# An antibody against a MerR-type helix-turn-helix domain

A tryptophan sits at the end of a helix in this target, with acidic side chains just before it and a short glycine-tyrosine loop just after. The protein is an HTH merR-type domain-containing protein from unclassified Candidatus Omnitrophota, and the sequence may cover only one domain of it.

Target: MATSSRLYGSIEAAKEIGISLRQLYHWVDSLRVVTPKRYPYGMRKFRRFTEKDILTLRKMKEIVDWGYTLTAAVNMLKEQQSTSDGTANHE

Starting antibody Fv: VH: QVQLVQSGAEVKKPGSSVKVSCKASGGTSTLLGISWVRQAPGQGLEWMGGILSLFGLPNYAQKFQGRVTITADESTSTAYMELSSLRSEDTAVYYCARKGNDYDSTSPSSWQAFAIWGQGTTVTVSS VL: QSALTQPASVSASPGQSITISCTGTSSEQVNPPRASWYQQHPGKAPKLLIFDASKRSSGVSHRFSGSKSGNTASLTISGLQAEDEADYYCSSLTHGPRIVFGTGTKVTVL

The two are predicted to dock like this:
Amino acid sequence: MATSSRLYGSIEAAKEIGISLRQLYHWVDSLRVVTPKRYPYGMRKFRRFTEKDILTLRKMKEIVDWGYTLTAAVNMLKEQQSTSDGTANHE
Amino acid sequence: QVQLVQSGAEVKKPGSSVKVSCKASGGTSTLLGISWVRQAPGQGLEWMGGILSLFGLPNYAQKFQGRVTITADESTSTAYMELSSLRSEDTAVYYCARKGNDYDSTSPSSWQAFAIWGQGTTVTVSS
Amino acid sequence: QSALTQPASVSASPGQSITISCTGTSSEQVNPPRASWYQQHPGKAPKLLIFDASKRSSGVSHRFSGSKSGNTASLTISGLQAEDEADYYCSSLTHGPRIVFGTGTKVTVL
């Protein structure tokens, strides 16, 4: 199916995922769970999150809420994405 | 308000399998990690396992490893628990349960505390 | 598979306070906070009272309070009322991560 074109700012993304803005910056900047594009606006940079980014971050929150460590959660997401990327989609 | 609605009562023979469904409805209809908890007559609560609904990873109590299969279908907001090789001691009420809202600091969101429970499904195993 | 240990029963008169303990082994320790508490009346699904060791779930009376010390969680019911007669269960995350319930406590109001 076609990917959504909707983009989320950092505050909107944090609210959609159910985490604090500080947690979002940690997960994005330190743990590199997703790599959203950044756009300049004046002297600041704004992150734009895709719906795929939001889904990945919601999975991260789900894993962490279940009691897994941050390190384990990151590894679990990377392994799932690697498996998914290795499967050819022919449709 | 999110509600969990389970499938109806079942009567099963030993050696067969049962599959119980749990549909989330009301509000934003995502499963947020569903657990299955059973309670035999006159006994305590027993966690069987759960599933990370978005990620799709089940996690089972050791006692049920190999007999239980927990799945989730996010497109229908429905989770399933299947228990195989049924015995009379599997007679119980089976509940699905999940954590509360993510954004309310007075609600359990991070610690697998079960704020929301299904109505329970009675499974009777008898010959 | 281990369970959290609770007293089998506790009884007291209306207006009194009771405390229910929930003790795990050292191998049951997981990320803090760990304990939740549930009330269950006969024929009904459990109702969450306390999460995160000491936080009351929405709509739960302030007569219910939770605490923890070491590997023991406690539920206190103050001003005991007839409707508090029920079974009470604690739960916690364990390694792996899995959830374990306590053995259950029947509270009788005399």

Every structure and outcome here was computed, with each change judged from a predicted interface and nothing measured. Binder residues are marked HC (heavy chain) or LC (light chain) and numbered sequentially along each chain; unmarked residues are the target's. A script chose the swaps, and each variant was compared with the working design, the best one up to that point.

At the start, the tryptophan, W66, lay against HC W47, HC L52 and LC P97. The backbone of CDR-H2 hydrogen-bonded to E62, while HC F55 rested on I63, M76, L77 and Q80.

## The rim of the site and the base of CDR-H3

The first variant, HC T30Y/L57K/Q112M with LC G96N, sent computed binding down. HC T30 had only grazed R58, HC L57 had grazed Y68 and M76, and the other two made no lasting contact. The variant could not be placed reliably, and those sparse contacts do not explain why.

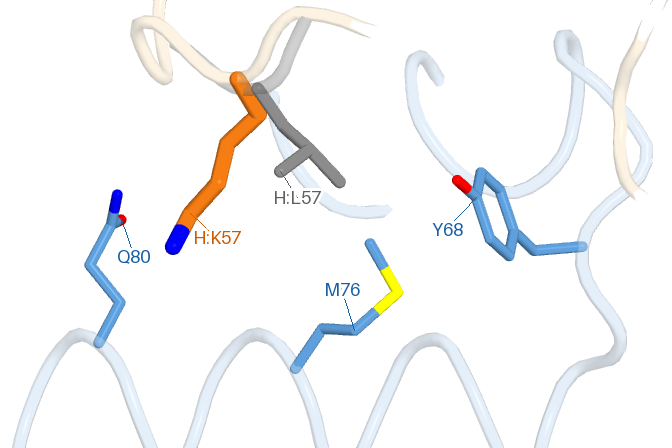
HC L57K, overlaid on the earlier pose near Y68, M76 and Q80, with the old side chain gray, the new one orange and target residues blue. Throughout, dashed lines are the polar contacts of just the one model drawn; the text counts only contacts that most of the models share.

With HC K99M/W111Y, computed binding rose sharply, and this became the working design. HC K99 had formed a salt bridge with D65, but also sat near the positive K61. Methionine gave up both and lay against W66, while HC Y111 brushed D65 as the tryptophan had. The antibody shifted, bringing HC L32 onto K61 and E62 and HC R98 near K61. A flexible, nonpolar chain plausibly suited W66 better than a charged one, though neither swap was tested alone.

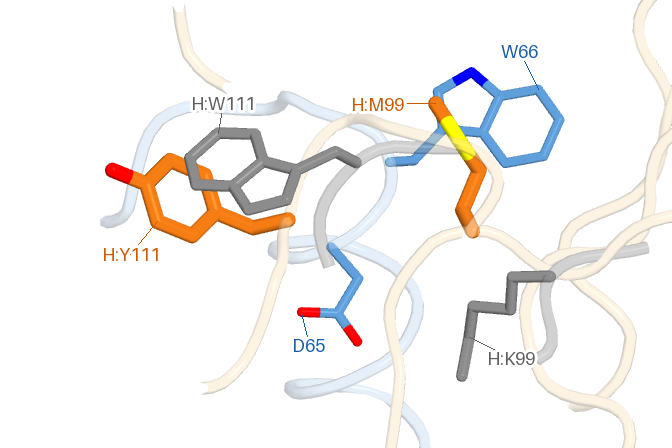
HC K99M and HC W111Y beside D65 and W66.

## CDR-H2 and the light-chain edge

HC T30S/S35G/F55V with LC P97G lowered computed binding. Valine at HC 55 kept the backbone hydrogen bonds to E62 and Q80 and touched K59 and I63, but no longer reached M76 or L77. LC G97 lost proline's backbone bond to W66 and most of its contact with Y68. The other two positions had been marginal. Smaller side chains probably left nonpolar surface uncovered, and new CDR-H3 contacts in the altered pose did not compensate.

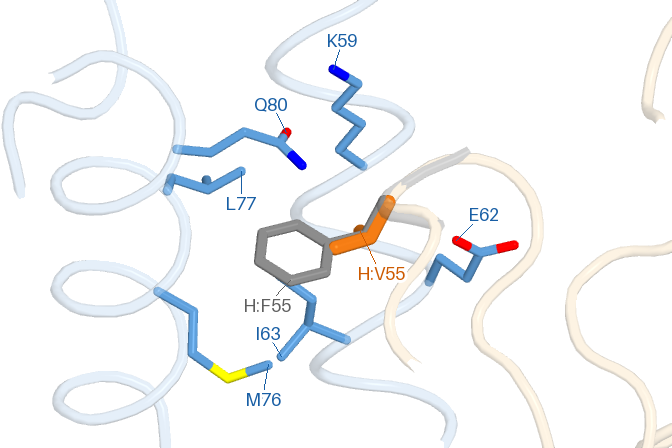
HC F55V among K59, E62, I63, M76, L77 and Q80.

Computed binding went up with HC T30R/S53T/S110Y and LC P97Y, and all four swaps were carried forward. Where threonine had only skimmed R58, HC R30 lay along it despite their shared charge, reaching E16 for a salt bridge and a hydrogen bond to its backbone. HC T53 kept the backbone bond to E62 and added a side-chain one. LC Y97 held the backbone bond to W66 and covered G67 as well as Y68, while HC Y110 just reached D65. HC L32 came away from K61 and E62. The new polar bonds and broader loop coverage may both have helped.

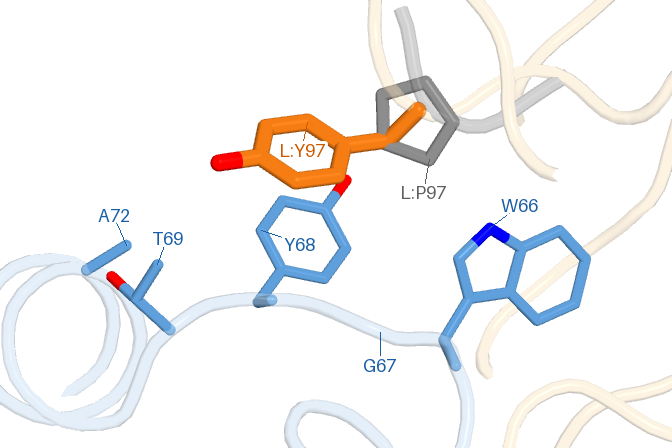
LC P97Y next to W66, G67, Y68, T69 and A72.

HC F55D/G100S brought a steep fall in computed binding. HC F55 had been nestled among K59, I63, M76, L77 and Q80, whereas HC G100 had hardly met D65. No dependable pose emerged. Aspartate is small and costly to remove from water, so it was the likelier problem on this largely greasy patch.

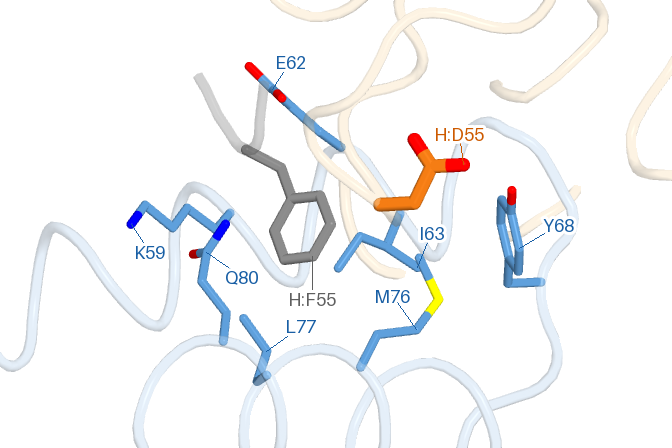
HC F55D, superimposed on the earlier pose, with K59, E62, I63, Y68, M76, L77 and Q80.

For HC T53R/L54E/Y110N with LC Y97R, computed binding dropped a long way. The swaps removed the hydroxyl bonded to E62, a leucine lying on L55, R58 and K59, a tyrosine near D65 and the ring over G67 and Y68. With the pose uncertain, the loss could not be assigned to any one of them.

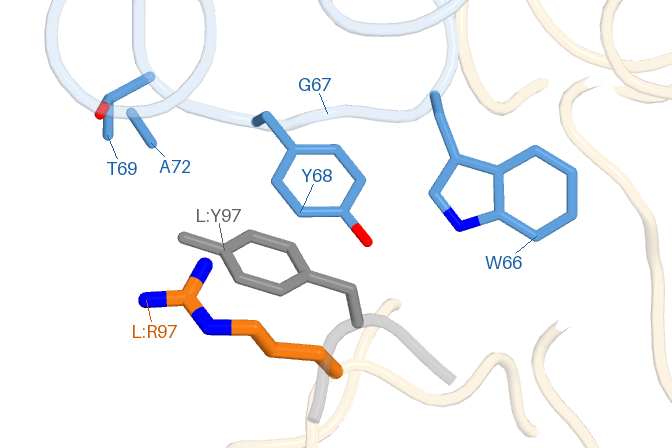
LC Y97R, set onto the earlier pose beside W66, G67, Y68, T69 and A72.

HC S35T/L54Y reduced computed binding. HC Y54 kept leucine's contacts and also leaned on E62, while HC T35 lost serine's faint touch on W66. Elsewhere, some bonds formed, but HC R30 lost its bond to the E16 backbone, HC N101 its bond to K61, and HC D102 its contact with G18. The bulkier residues may have nudged the antibody away from that side of the site.

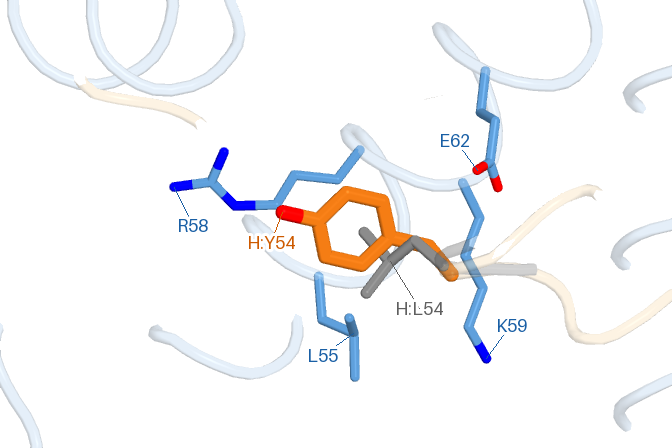
HC L54Y against L55, R58, K59 and E62.

## Around E16, G18 and G67

Computed binding declined with HC R30K/G50R. Lysine remained beside the positive R58 but made neither of arginine's bonds to E16, apparently keeping the repulsion without the reward. HC R50 pressed on W66, which glycine had only skirted, and hydrogen-bonded to Y68. Meanwhile HC L54 slid off L55 and K59, so either swap could have been costly.

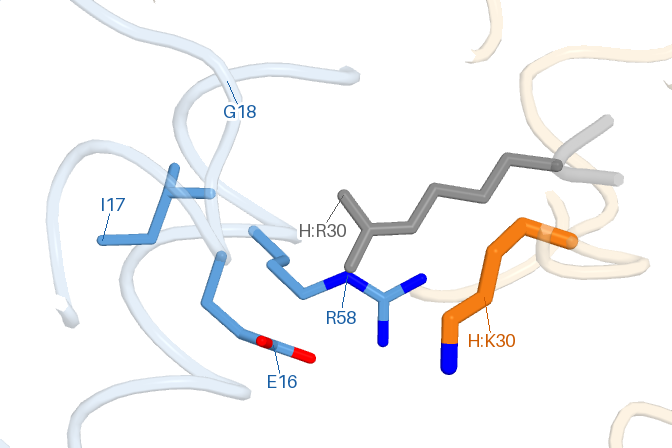
HC R30K near E16, I17, G18 and R58.

HC D102A/Q112L also took computed binding down. Alanine lost aspartate's contact with G18. HC Q112 had touched G67 and shared a backbone hydrogen bond with D65, and leucine traded these for contact with W66. The backbone bonds from HC N101 to K61 and HC Y103 to G18 vanished too, suggesting that added nonpolar contact could not make up for an unsettled CDR-H3.

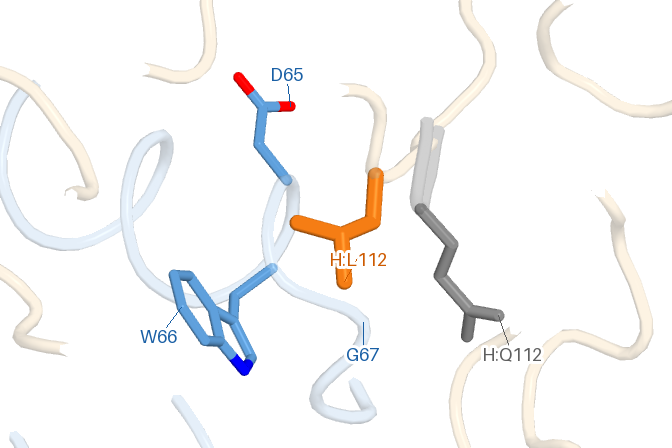
HC Q112L beside D65, W66 and G67.

The variant HC R30F/L54I/D102S with LC L93I showed much lower computed binding. Its pose was unresolved, but phenylalanine could not have replaced arginine's salt bridge to E16. The other swaps altered residues that had rested on the R58 helix, G18 and G67, leaving several possible causes.

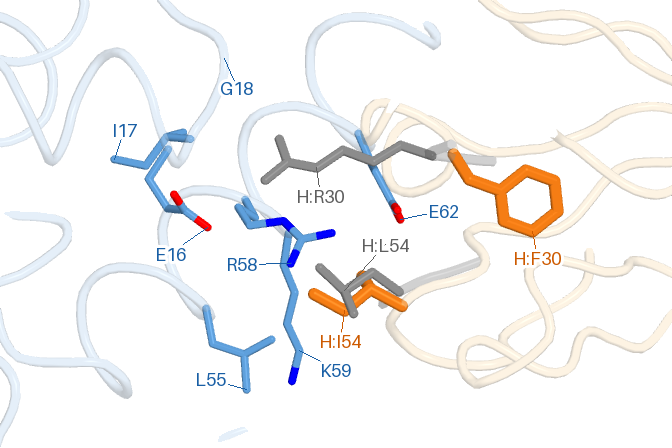
HC L54I and HC R30F, overlaid on the earlier pose with E16, I17, G18, L55, R58, K59 and E62.

Pairing HC L32I with LC L93Y cut computed binding heavily. HC L32 had been at the fringe of E62, and LC L93 had sat against G67. The model found no trustworthy arrangement. A tyrosine may have been too large there, but the contacts alone do not account for so big a loss.

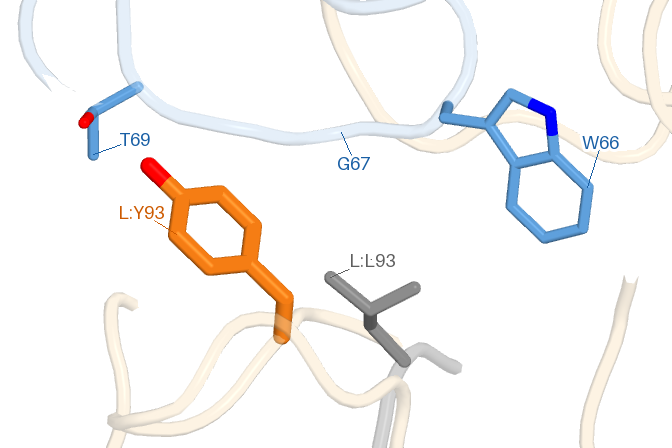
LC L93Y with W66, G67 and T69.

## The loops flanking W66

HC L52I/Y110F/Q112K with LC Y97R drove computed binding far down. Locally, much looked intact: HC I52 kept E62, I63 and W66 and added Y68, HC F110 settled on V64 and D65, and LC R97 retained the loop contacts while bonding to the G67 backbone. However, HC K112 lost the backbone bond to D65, HC T53 its side-chain bond to E62, and HC W47 its contact with W66. Those losses may have outweighed the gains.

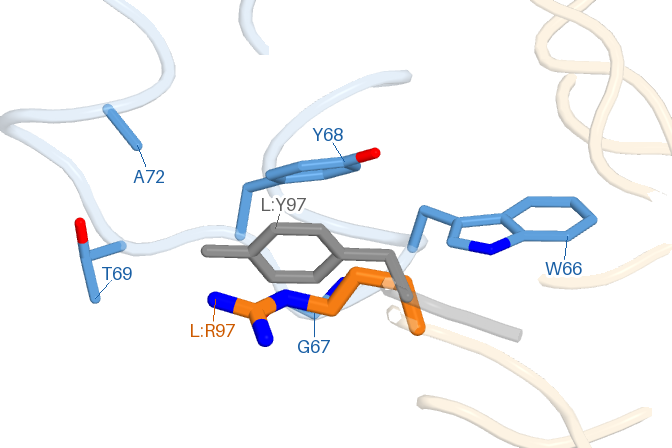
LC Y97R alongside W66, G67, Y68, T69 and A72.

After HC M99V/Y103F, computed binding was lower. Valine still touched W66 and added D65. HC Y103 had lain across I19 and S20 with a backbone bond to G18, but phenylalanine only touched G18. HC L54 also left L55 and K59. The missing hydroxyl had no identified bond of its own, so any effect was probably through the loop's position.

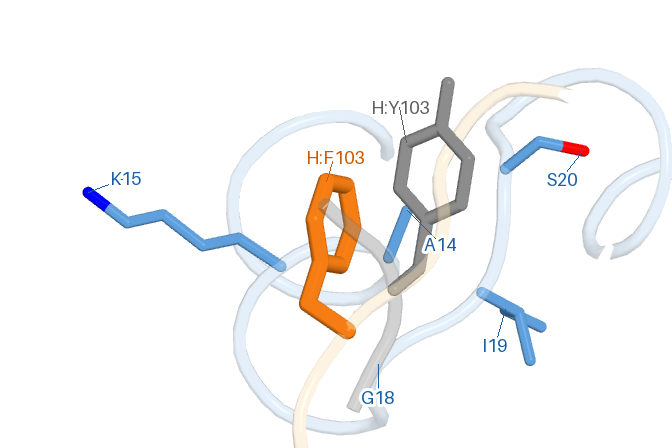
HC Y103F near A14, K15, G18, I19 and S20.

Computed binding plunged with HC G33F/G50A/Y103R/Y111G. Both original glycines had bordered W66, where added bulk might crowd the interface. The variant also removed the rings lying on I19, S20 and G67, and it yielded no reliable pose to separate these effects.

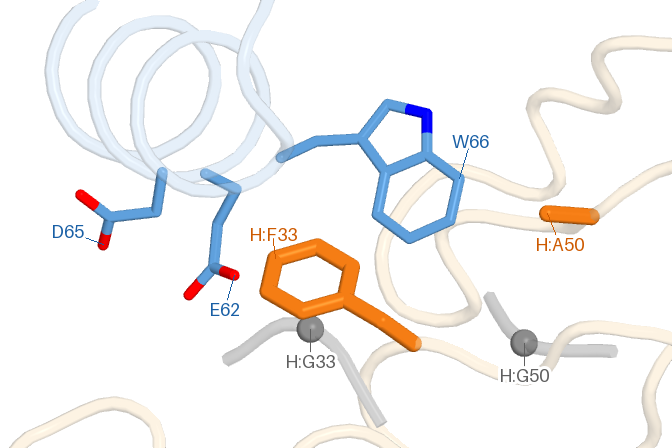
HC G33F and HC G50A with E62, D65 and W66.

## CDR-H2 against the E62 helix

HC L52H/T53R produced a large drop in computed binding. HC L52 had fitted against E62, I63 and W66, and HC T53 had bonded to E62. The new pose was uncertain. Histidine is more polar than leucine, and arginine, though opposite in charge to E62, may be too long to replace a close hydroxyl bond. Both variants carrying HC R53 fared badly, each alongside other swaps.

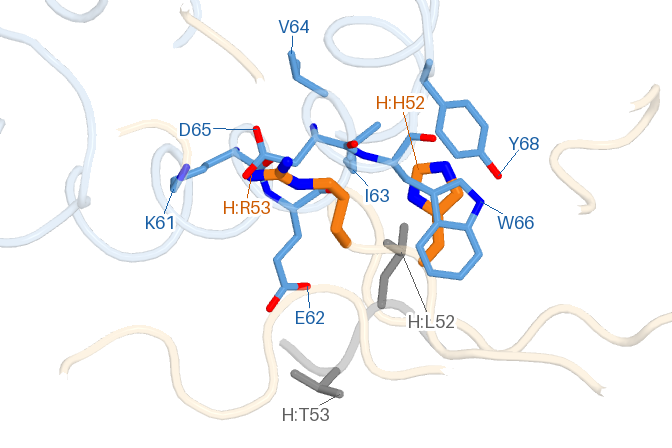
HC L52H and HC T53R, placed on the earlier pose by K61, E62, I63, V64, D65, W66 and Y68.

With HC L52I/G100F/Y103E/Y111W, computed binding fell steeply, and the complex could not be modelled with confidence. HC I52 had kept leucine's contacts in an earlier variant, so the trouble may have lain in CDR-H3. There, a glycine near D65 became bulky, and the tyrosines at G18 and G67 were replaced.

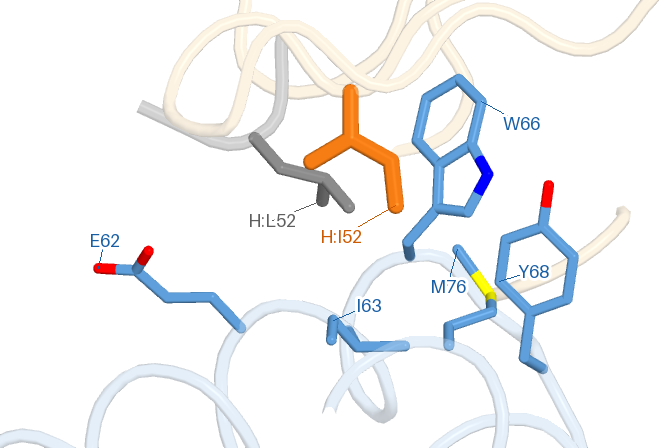
HC L52I among E62, I63, W66, Y68 and M76.

HC L52F/L57F left computed binding far below the working design. HC F52 kept leucine's partners and added Y68, while HC F57 grazed Y68 but no longer M76. LC I99 gained W66, as HC L54 lost K59 and HC Q112 lost G67. Crowding is possible, but these modest changes do not explain the size of the drop.

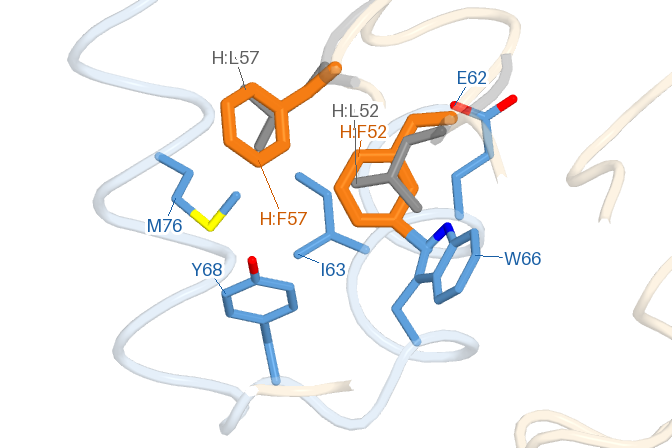
HC L52F and HC L57F near E62, I63, W66, Y68 and M76.

## What the target wants

The best design carried HC T30R/S53T/K99M/S110Y/W111Y and LC P97Y. It had a confidently modelled interface and far higher computed binding than the start.

Final sequence: VH: QVQLVQSGAEVKKPGSSVKVSCKASGGTSRLLGISWVRQAPGQGLEWMGGILTLFGLPNYAQKFQGRVTITADESTSTAYMELSSLRSEDTAVYYCARMGNDYDSTSPSYYQAFAIWGQGTTVTVSS VL: QSALTQPASVSASPGQSITISCTGTSSEQVNPPRASWYQQHPGKAPKLLIFDASKRSSGVSHRFSGSKSGNTASLTISGLQAEDEADYYCSSLTHGYRIVFGTGTKVTVL

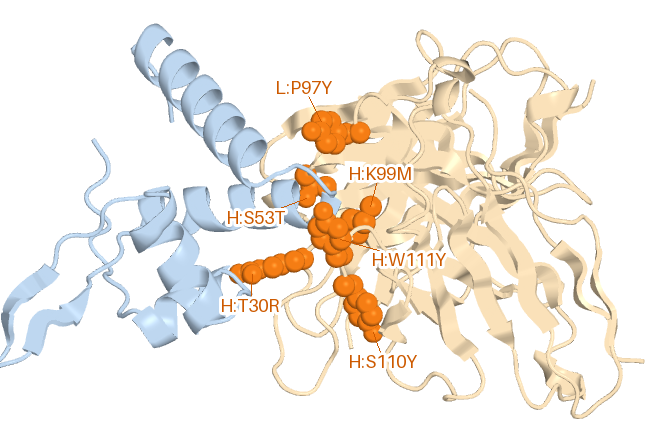
The whole final complex, with the target pale blue, the binder pale orange and side chains that differ from the start as orange spheres.

Because swaps always came in groups, preferences at single positions remain inferences. The predictions favor nonpolar side chains around W66, supplied by HC W47, L52 and M99, and a large hydrophobic ring at HC 55 to cover I63, M76 and L77. E62 appears to want the CDR-H2 backbone plus a small hydroxyl at HC 53, with leucine at HC 54 lying along the helix.

At the edges, they favor arginine at HC 30 to reach E16, tyrosine at HC 103 over I19 and S20, and tyrosines at HC 111 and LC 97 against the G67 loop. CDR-H3 should keep its backbone bonds to G18, K61 and D65.

They argue against shrinking or charging HC 55, replacing HC L52, putting arginine at HC 53, and enlarging the glycines beside W66. Extra contact at one spot often came with lost bonds elsewhere, so a swap is best judged across the whole interface.